Substitutions in a minibinder against an Lrp/AsnC ligand binding domain

The target is an Lrp/AsnC ligand binding domain-containing protein from Actinomycetota, possibly one domain of it, with the sequence: MASESRSQHNFDYNACSDGDRRGGRPVAVSAYILIQATVSAANVASDIRTLDGVESADDVSGPYDVIVRATAPDMDGLGQLVVARIQSVEGVTRTLTCPVVEL

The starting design is a minibinder of 93 residues: SSSNSSSSSVFALKIRKEGGKAQIMMIANANPTDEDKEEFKELLREVDASADRLRKAARDYRILARFVIDEDEKKGLRLVAELFEEVAEEREQ

Backbone model:
Amino acid sequence: MASESRSQHNFDYNACSDGDRRGGRPVAVSAYILIQATVSAANVASDIRTLDGVESADDVSGPYDVIVRATAPDMDGLGQLVVARIQSVEGVTRTLTCPVVEL
Amino acid sequence: SSSNSSSSSVFALKIRKEGGKAQIMMIANANPTDEDKEEFKELLREVDASADRLRKAARDYRILARFVIDEDEKKGLRLVAELFEEVAEEREQ
């Protein structure tokens, strides 16, 4: 049975800076995260898929083993997702984060 | 003889979308040539973005660089931020 997705947490903490909000909503940030994993780690992509903020994680061919798409409320949240969660997945050896910048 | 230890084997995924948005994703190259830097700035000049938007993007790269452990990646992210700032400065001239 597929796990039900949680209701989206609105992580708008109202932390301090109201920033420049266009259209009245905070704009989330996103990134592709390129993963190198150990050869014996078969579950890296599926483990990463369970993390909040991860939209997809796919096994790929090339110099990296998994490509992850992720979102976060802001760039600090994205950095924490990578460092505290993705890098802690068993078998992950290196990550490379490529933020999506919209201009 | 320099050891080209694949520090420039960065997997770059660049997404460009016409119609009012440009998505730029450049994986940091710690040792870009002058031609690499100029190519990146030419892409930025084609984007109709204000100096403020370019400086905001530079700040995002600097924030991310603080989380990155690999020194070559960190240098590359900071260099990308500098290129955004250079184009922003040009637009204010």
């Amino acid at each position: 049975m597929a796990s039900e997705s949680r209701s989206q947490h609105n992580f708008d903490y109202n932390a301090c800076s109201d920033g420049d909000r266009r259209g009245g909503r905070p704009v989330a940030v996103s990134a592709y995260i390129l993963i190198q994993a150990t050869v014996s780690a078969a579950n890296v992509a599926s483990d990463i898929r369970t993390l909040d903020g991860v939209e997809s994680a796919d096994d790929v061919s090339g110099p990296y083993d998994v490509i992850v798409r992720a979102t976060a409320p802001d760039m600090d949240g994205l950095g924490q997702l990578v460092v505290a969660r993705i890098q802690s997945v068993e078998g992950v050896t290196r990550t490379l984060t490529c933020p999506v910048v919209e201009l | 003889s320099s050891s080209n230890s694949s520090s420039s084997s960065v997997f770059a995924l660049k997404i460009r979308k016409e119609g009012g948005k440009a998505q730029i994703m450049m994986i940091a190259n710690a040792n870009p040539t002058d031609e690499d830097k100029e190519e990146f700035k030419e892409l930025l000049r084609e984007v109709d973005a204000s100096a403020d938007r370019l400086r905001k993007a530079a700040r995002d790269y600097r924030i991310l660089a603080r989380f990155v452990i690999d020194e070559d990646e960190k240098k590359g992210l900071r260099l990308v931020a500098e290129l955004f700032e250079e184009v922003a400065e040009e637009r204010e001239q």

The site centers on the target's strand from R94 to L103 and takes in nearby Y32 and a helical surface bearing M75, D76, G79 and Q80. The binder's second strand runs alongside the target's, with backbone hydrogen bonds from binder A22 and I24 to target L103 and V101. The binder's third helix reaches across to the helical surface, and its fourth helix meets the target strand.

All structures and binding effects here, however plausible, are computed predictions rather than measurements. Each trial makes one or two substitutions in the best design so far, called the incumbent, and is compared with it.

Trial 1 makes D60→N in the binder's third helix, and predicted binding to the target is lower. The aspartate rests against target M75, and asparagine keeps its size while removing its charge. The variant cannot be placed on the target with confidence, so there are no new contacts to interpret. The starting design remains the incumbent.

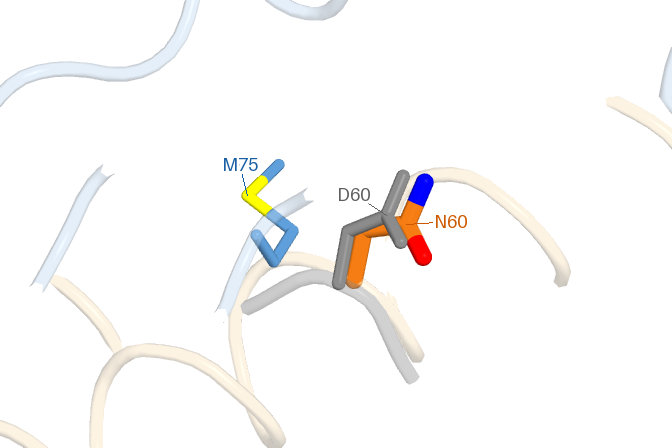
D60→N beside target M75, with the old side chain in gray, the new one in orange and target residues in blue. Dashes in these pictures mark polar contacts in a single prediction; the description keeps to bonds found in a majority of the models.

Trial 2 combines D60→E and I63→A, both in the third helix, and the prediction is that this is probably a neutral change. Both original residues touch target M75. The longer glutamate keeps that contact and the negative charge, while the small alanine leaves M75 and only grazes target D76. The isoleucine's contact may be dispensable, or the two effects may cancel. Neither substitution is kept.

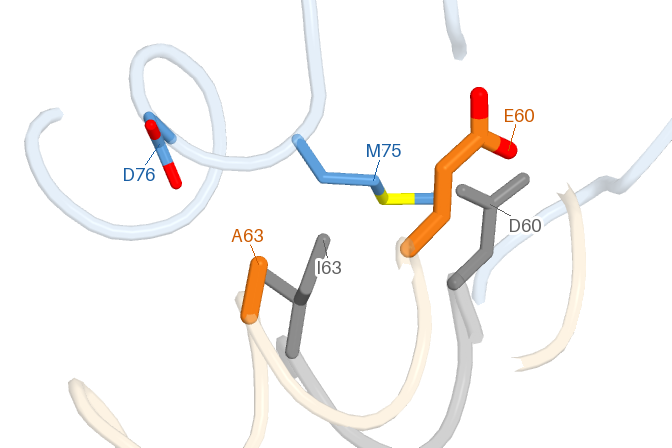
D60→E and I63→A with target M75 and D76.

Trial 3 pairs S3→L in the first helix with A28→P in the loop after the second strand, yielding a binder expected to grip the target more firmly than the incumbent. Position 3 has no lasting contact with the target as either residue. Alanine 28 has none either, but proline lies against target L96. Its ring offers nonpolar surface to the leucine and restricts the loop's backbone, which makes it a plausible source of the gain, although it is not tested alone. Both substitutions are carried forward.

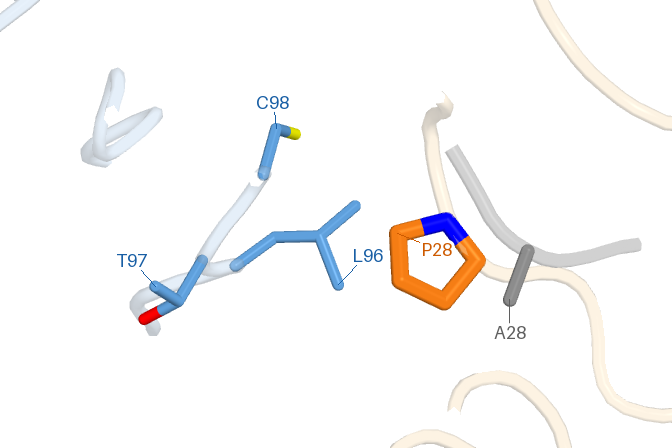
A28→P with target L96, T97 and C98.

Trial 4 evaluates D60→N on this new incumbent, and the substitution hurts predicted binding. This time the asparagine can be seen against target M75, just as the aspartate is, and binder L64 also reaches M75. These contacts do not explain the loss. Since asparagine fares worse twice and glutamate is tolerated in trial 2, a negative charge may matter here. D60 stays.

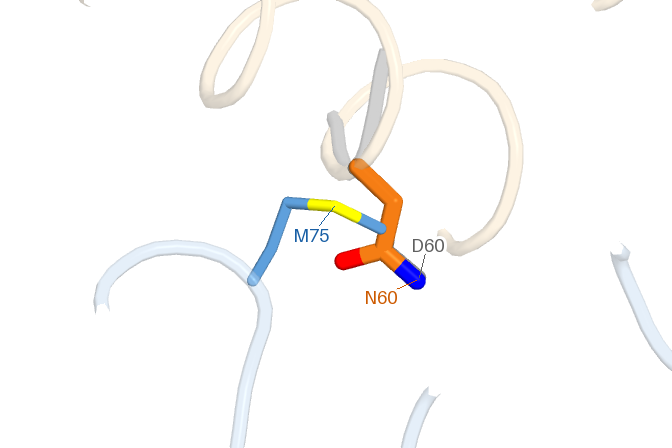
D60→N beside target M75, with the old binder overlaid on the new pose.

In trial 5, with F67→Y in the third helix, modelled binding gets better. The phenylalanine lies over target D76, G79 and Q80, where the glycine's lack of a side chain leaves room for a flat ring. Tyrosine keeps these contacts and adds a hydrogen bond to D76, while binder M25 picks up target V100. A hydroxyl suits a neighboring carboxylate, so the new bond may contribute. Y67 joins the incumbent.

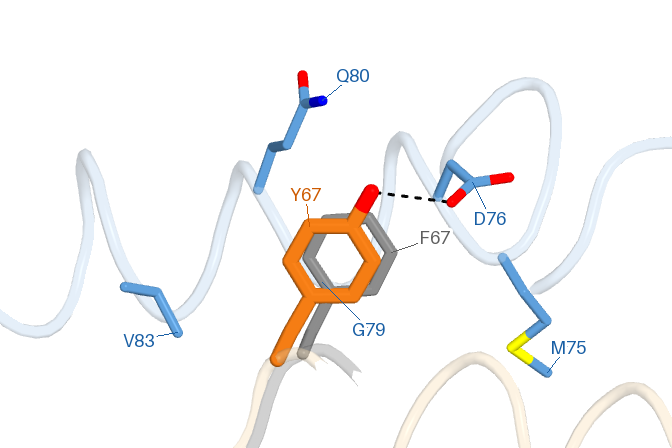
F67→Y with target M75, D76, G79, Q80 and V83.

For S1→N at the binder's amino terminus, in trial 6, predicted binding is steady. Neither small polar residue makes a persistent contact with the target, so little at the interface has reason to change. The serine is retained.

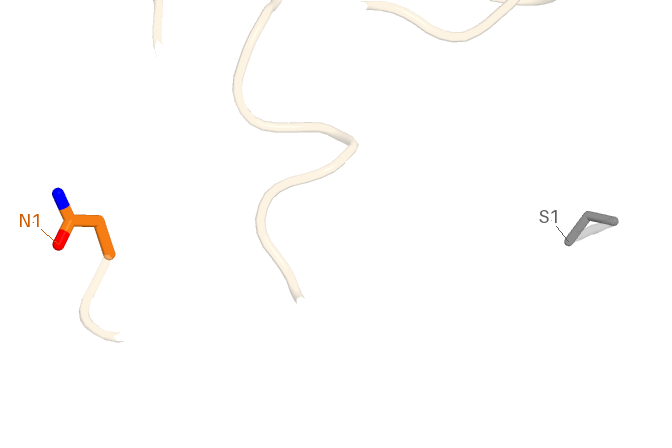
S1→N, with the old binder overlaid on the new pose and no target residue near enough to show.

Trial 7 introduces Y61→F in the third helix, which by prediction is probably a better binder. Both rings sit against target P99 and V101, and removing the hydroxyl plausibly suits this nonpolar patch. The surroundings also adjust. Binder M26 now touches P99 and forms a backbone hydrogen bond with it, extending the strand pairing, and binder F84 meets target L103. Meanwhile binder I24 loses its side-chain contact with L103, and M25 lets go of V100. The benefit may come partly from this rearrangement, and F61 is adopted.

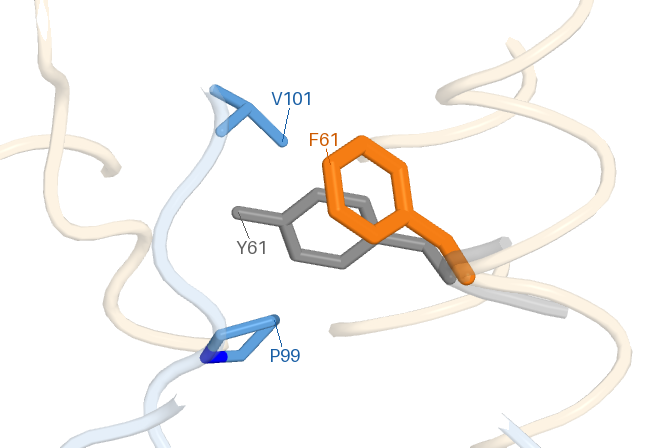
Y61→F with target P99 and V101.

Trial 8 makes the reversal Y67→F, giving a binder predicted to hold the target about as firmly as the incumbent does. The hydrogen bond to target D76 disappears, but the ring still covers D76, G79 and Q80 and now reaches V83. This tempers the reading of trial 5: with F61 present, the hydroxyl brings no clear advantage, perhaps because the extra nonpolar contact compensates. The incumbent keeps Y67.

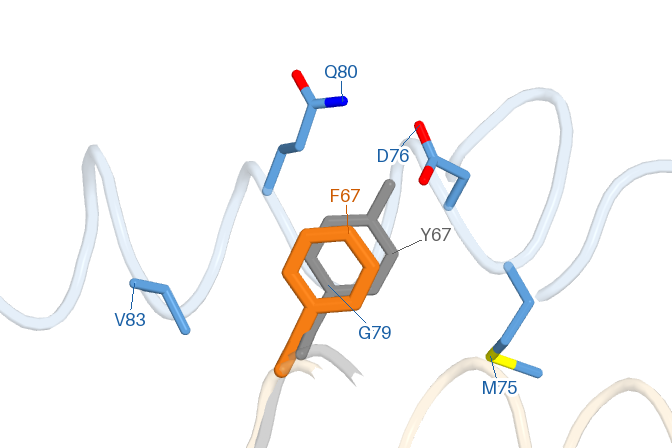
Y67→F with target M75, D76, G79, Q80 and V83.

Trial 9 tests M25→F in the second strand, and it hurts computed binding severely. Methionine touches target Y32 and C98, whereas phenylalanine touches only Y32. Farther along, binder L54 and F84 both lose target L103, although I24 regains it. A broad, rigid ring may fit poorly where the flexible methionine lies, disturbing the way the binder sits along the strand. The substitution is discarded.

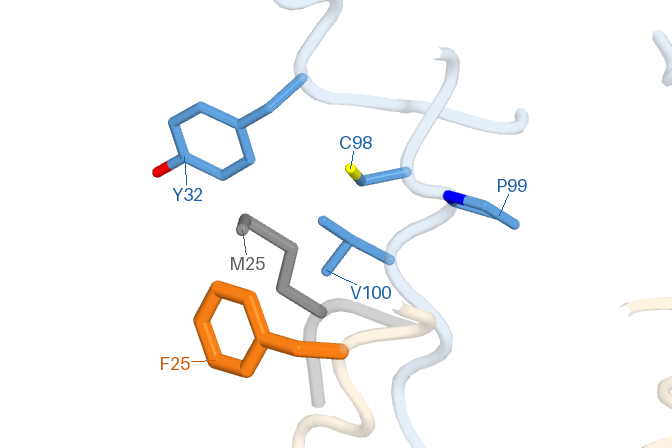
M25→F with target Y32, C98, P99 and V100.

With F84→Y in the fourth helix, in trial 10, predicted binding stays about where it is. The phenylalanine rests on target L103, while the tyrosine only brushes V101 and L103. A salt bridge between binder R66 and target D76 is also lost. Neither change carries an evident cost, suggesting that these contacts have some slack. F84 remains.

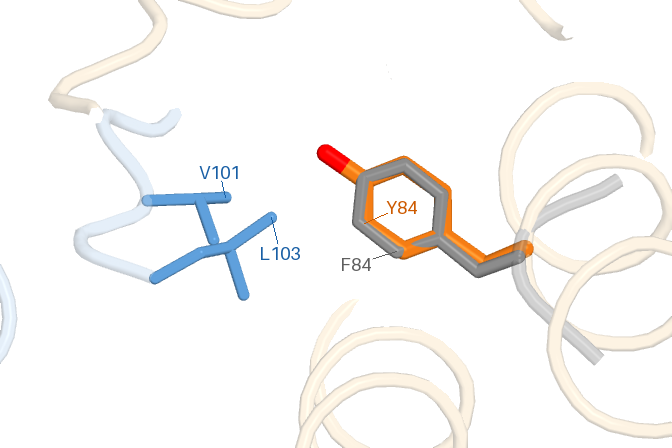
F84→Y with target V101 and L103.

For E73→K together with L77→Y, both in the fourth helix, trial 11 predicts much lower binding. The glutamate touches target L96 and hydrogen bonds to the backbone of T97, and lysine keeps only the L96 contact. Tyrosine retains the leucine's contact with target P99 and makes its own hydrogen bond to the T97 backbone, while binder P28 loses target C98. Replacing one backbone bond with another is evidently not enough. The charge reversal, the larger ring or both could be responsible, and neither is carried forward.

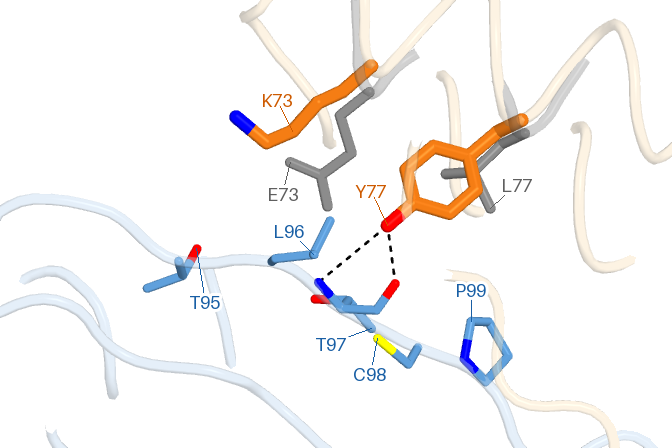
E73→K and L77→Y with the target strand from T95 to P99.

Trial 12 places I63→F in the third helix, and the model indicates probably a much worse binder. Both side chains touch target M75 and D76. Binder E73 gains a hydrogen bond to target T97, and the salt bridge from binder R66 to D76 breaks, but that bridge is also lost without penalty in trial 10. The contacts therefore explain little. Since alanine is tolerated here alongside D60→E, the ring may simply be too bulky. I63 stays.

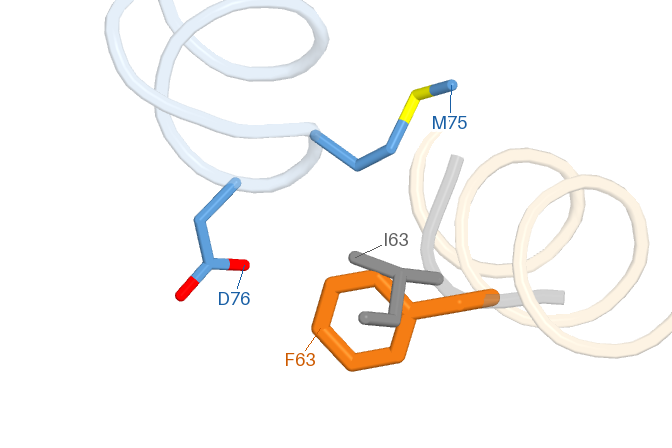
I63→F with target M75 and D76.

Trial 13 makes Q23→E in the second strand, and the resulting binder is expected to grip about as well as the incumbent. Glutamine touches target V100 and hydrogen bonds to target E102. Glutamate touches both but gives up the bond and brings two negative charges together, while binder P28 gains contact with target T97. The repulsion seems to cost little, possibly because water screens it. Q23 is retained.

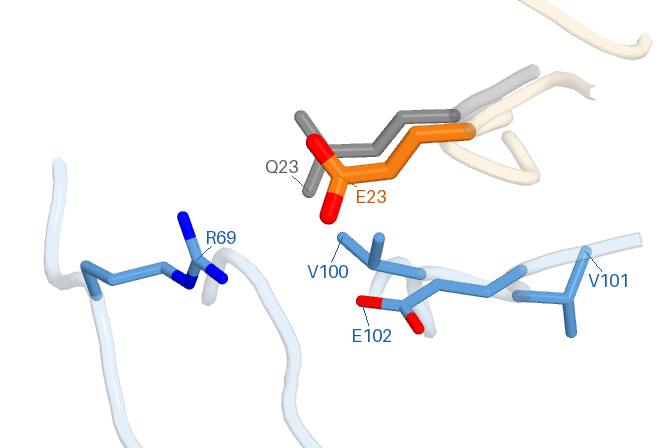
Q23→E with target R69, V100, V101 and E102.

Trial 14 evaluates M25→V in the second strand, which helps predicted binding. Valine keeps the contact with target Y32 but gives up C98. Binder P28 also loses C98, and binder R53 loses its hydrogen bond to the backbone of target E102, so added contacts cannot account for the gain. Both valine and phenylalanine forgo C98, with opposite outcomes, which points toward shape. Valine is compact and favors strand conformations, so it may support the paired strand without crowding it. V25 enters the incumbent.

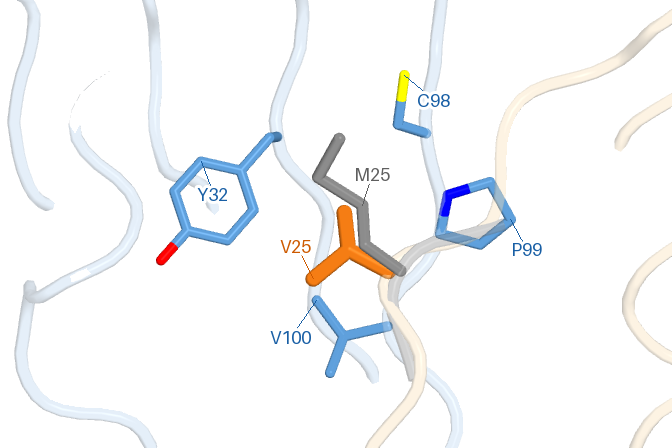
M25→V with target Y32, C98, P99 and V100, the old binder overlaid on the new pose.

When it comes to R16→K in the first strand, in trial 15, modelled binding holds level. The positive charge is preserved, and neither side chain engages the target consistently. The incumbent keeps its arginine.

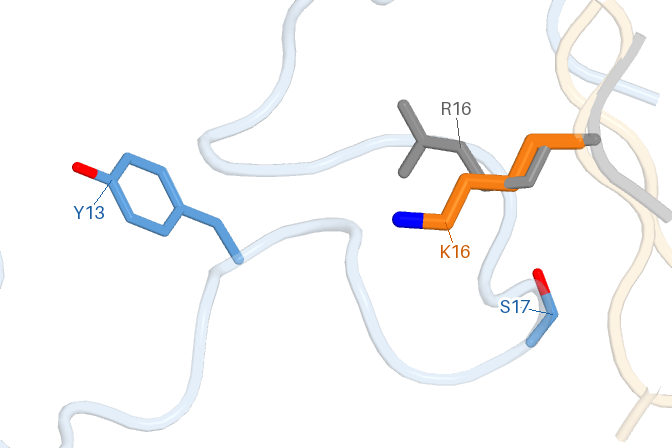
R16→K with target Y13 and S17.

For N4→F in the first helix with L44→Q in the second, in trial 16, computed binding is far lower. Phenylalanine reaches target L34, which the asparagine does not, while leucine and glutamine both just skim target L103. The binder settles in a different position. Its I15 gains target Y32 and its V25 and P28 gain C98, but its M26 loses side-chain contact with P99 and V101, and its L54 loses L103. The new ring could pull the binder askew, or the polar glutamine could weaken the binder's own packing. The trial cannot separate these possibilities, and both substitutions are dropped.

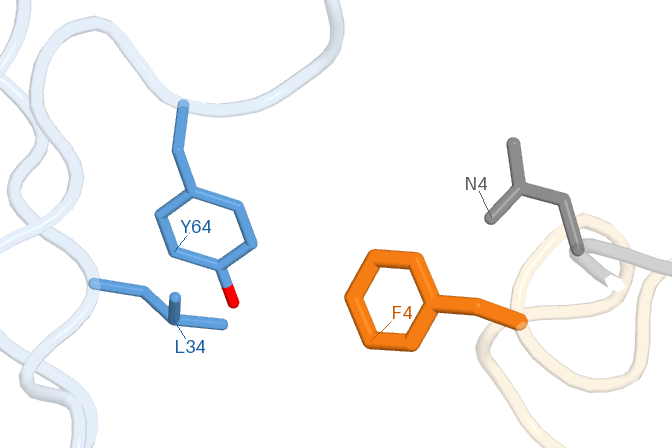
N4→F with target L34 and Y64, the old binder overlaid on the new pose.

Trial 17 makes L13→F in the first strand, predicted to be probably a worse binder. Leucine touches target C98, but phenylalanine finds no stable partner on the target, and binder M26 loses V101. Binder P28 regains C98, and binder R53 and E73 form hydrogen bonds to the target's E102 backbone and T97 respectively, without making up the difference. The ring apparently cannot occupy the space that leucine uses. L13 stays.

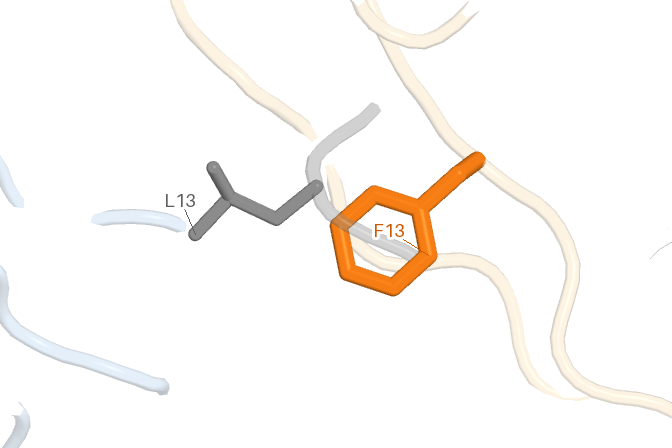
L13→F, with the old binder overlaid on the new pose and no target residue within range.

Trial 18 makes L77→M in the fourth helix, yielding a binder with about the same predicted grip as the incumbent. Leucine rests on target P99, while methionine only lightly meets T97. Binder M26 loses its side-chain contact with P99, and binder L64 trades target T97 for L78. Binder V25 gains target C98, and binder R53 recovers its bond to the E102 backbone. These small exchanges seem to balance, and L77 is retained.

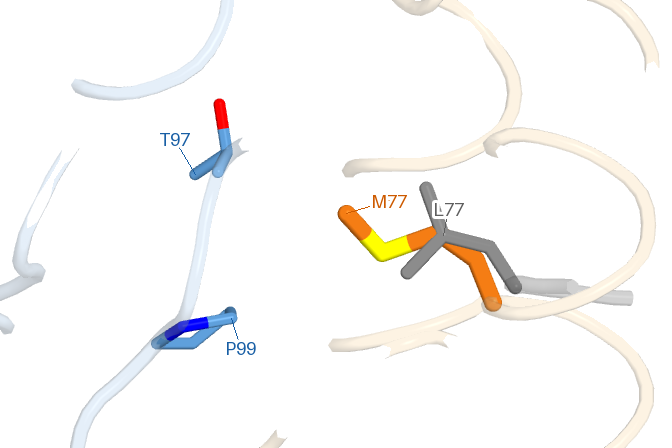
L77→M with target T97 and P99.

The best design overall is the incumbent from trial 14, carrying S3→L, M25→V, A28→P, Y61→F and F67→Y. It is predicted to bind far better than the starting design, with a confidently modelled interface, and its sequence is: SSLNSSSSSVFALKIRKEGGKAQIVMIPNANPTDEDKEEFKELLREVDASADRLRKAARDFRILARYVIDEDEKKGLRLVAELFEEVAEEREQ

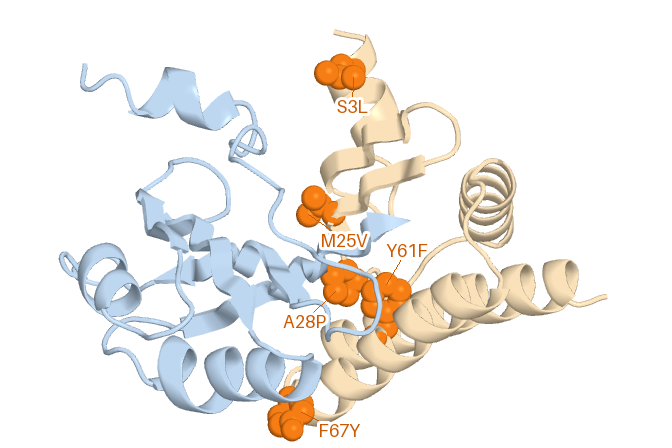
The whole final complex, with the target in pale blue, the binder in pale orange and the side chains that differ from the start as orange spheres.

The predictions favor a binder that pairs with the target's strand and covers it with well-fitted nonpolar side chains. Binder A22, I24 and M26 provide backbone hydrogen bonds to target L103, V101 and P99. Around them, the preferred residues are a compact valine at 25 against target Y32, leucine at 13 against C98, and phenylalanine rather than tyrosine at 61 against P99 and V101. Proline at 28 beside target L96 also looks suitable, though it arrives together with L3. Binder V47, A49, L54 and F84 gather around target L103, and binder D70 forms a salt bridge with target R94.

On the target's helical surface, the predictions favor an aromatic ring at binder position 67 over G79, with tyrosine ahead in one background and level with phenylalanine in another. Beside target M75, they favor an acidic residue at 60 and a modest side chain at 63. Positions 23, 77 and 84 accept the similar residues tried singly, as do the noncontacting positions 1 and 16. The changes to avoid are phenylalanine at 13, 25 or 63, asparagine at 60, and the pairs E73→K with L77→Y and N4→F with L44→Q. Across this site, predicted binding appears to depend more on how a side chain fits than on how large it is.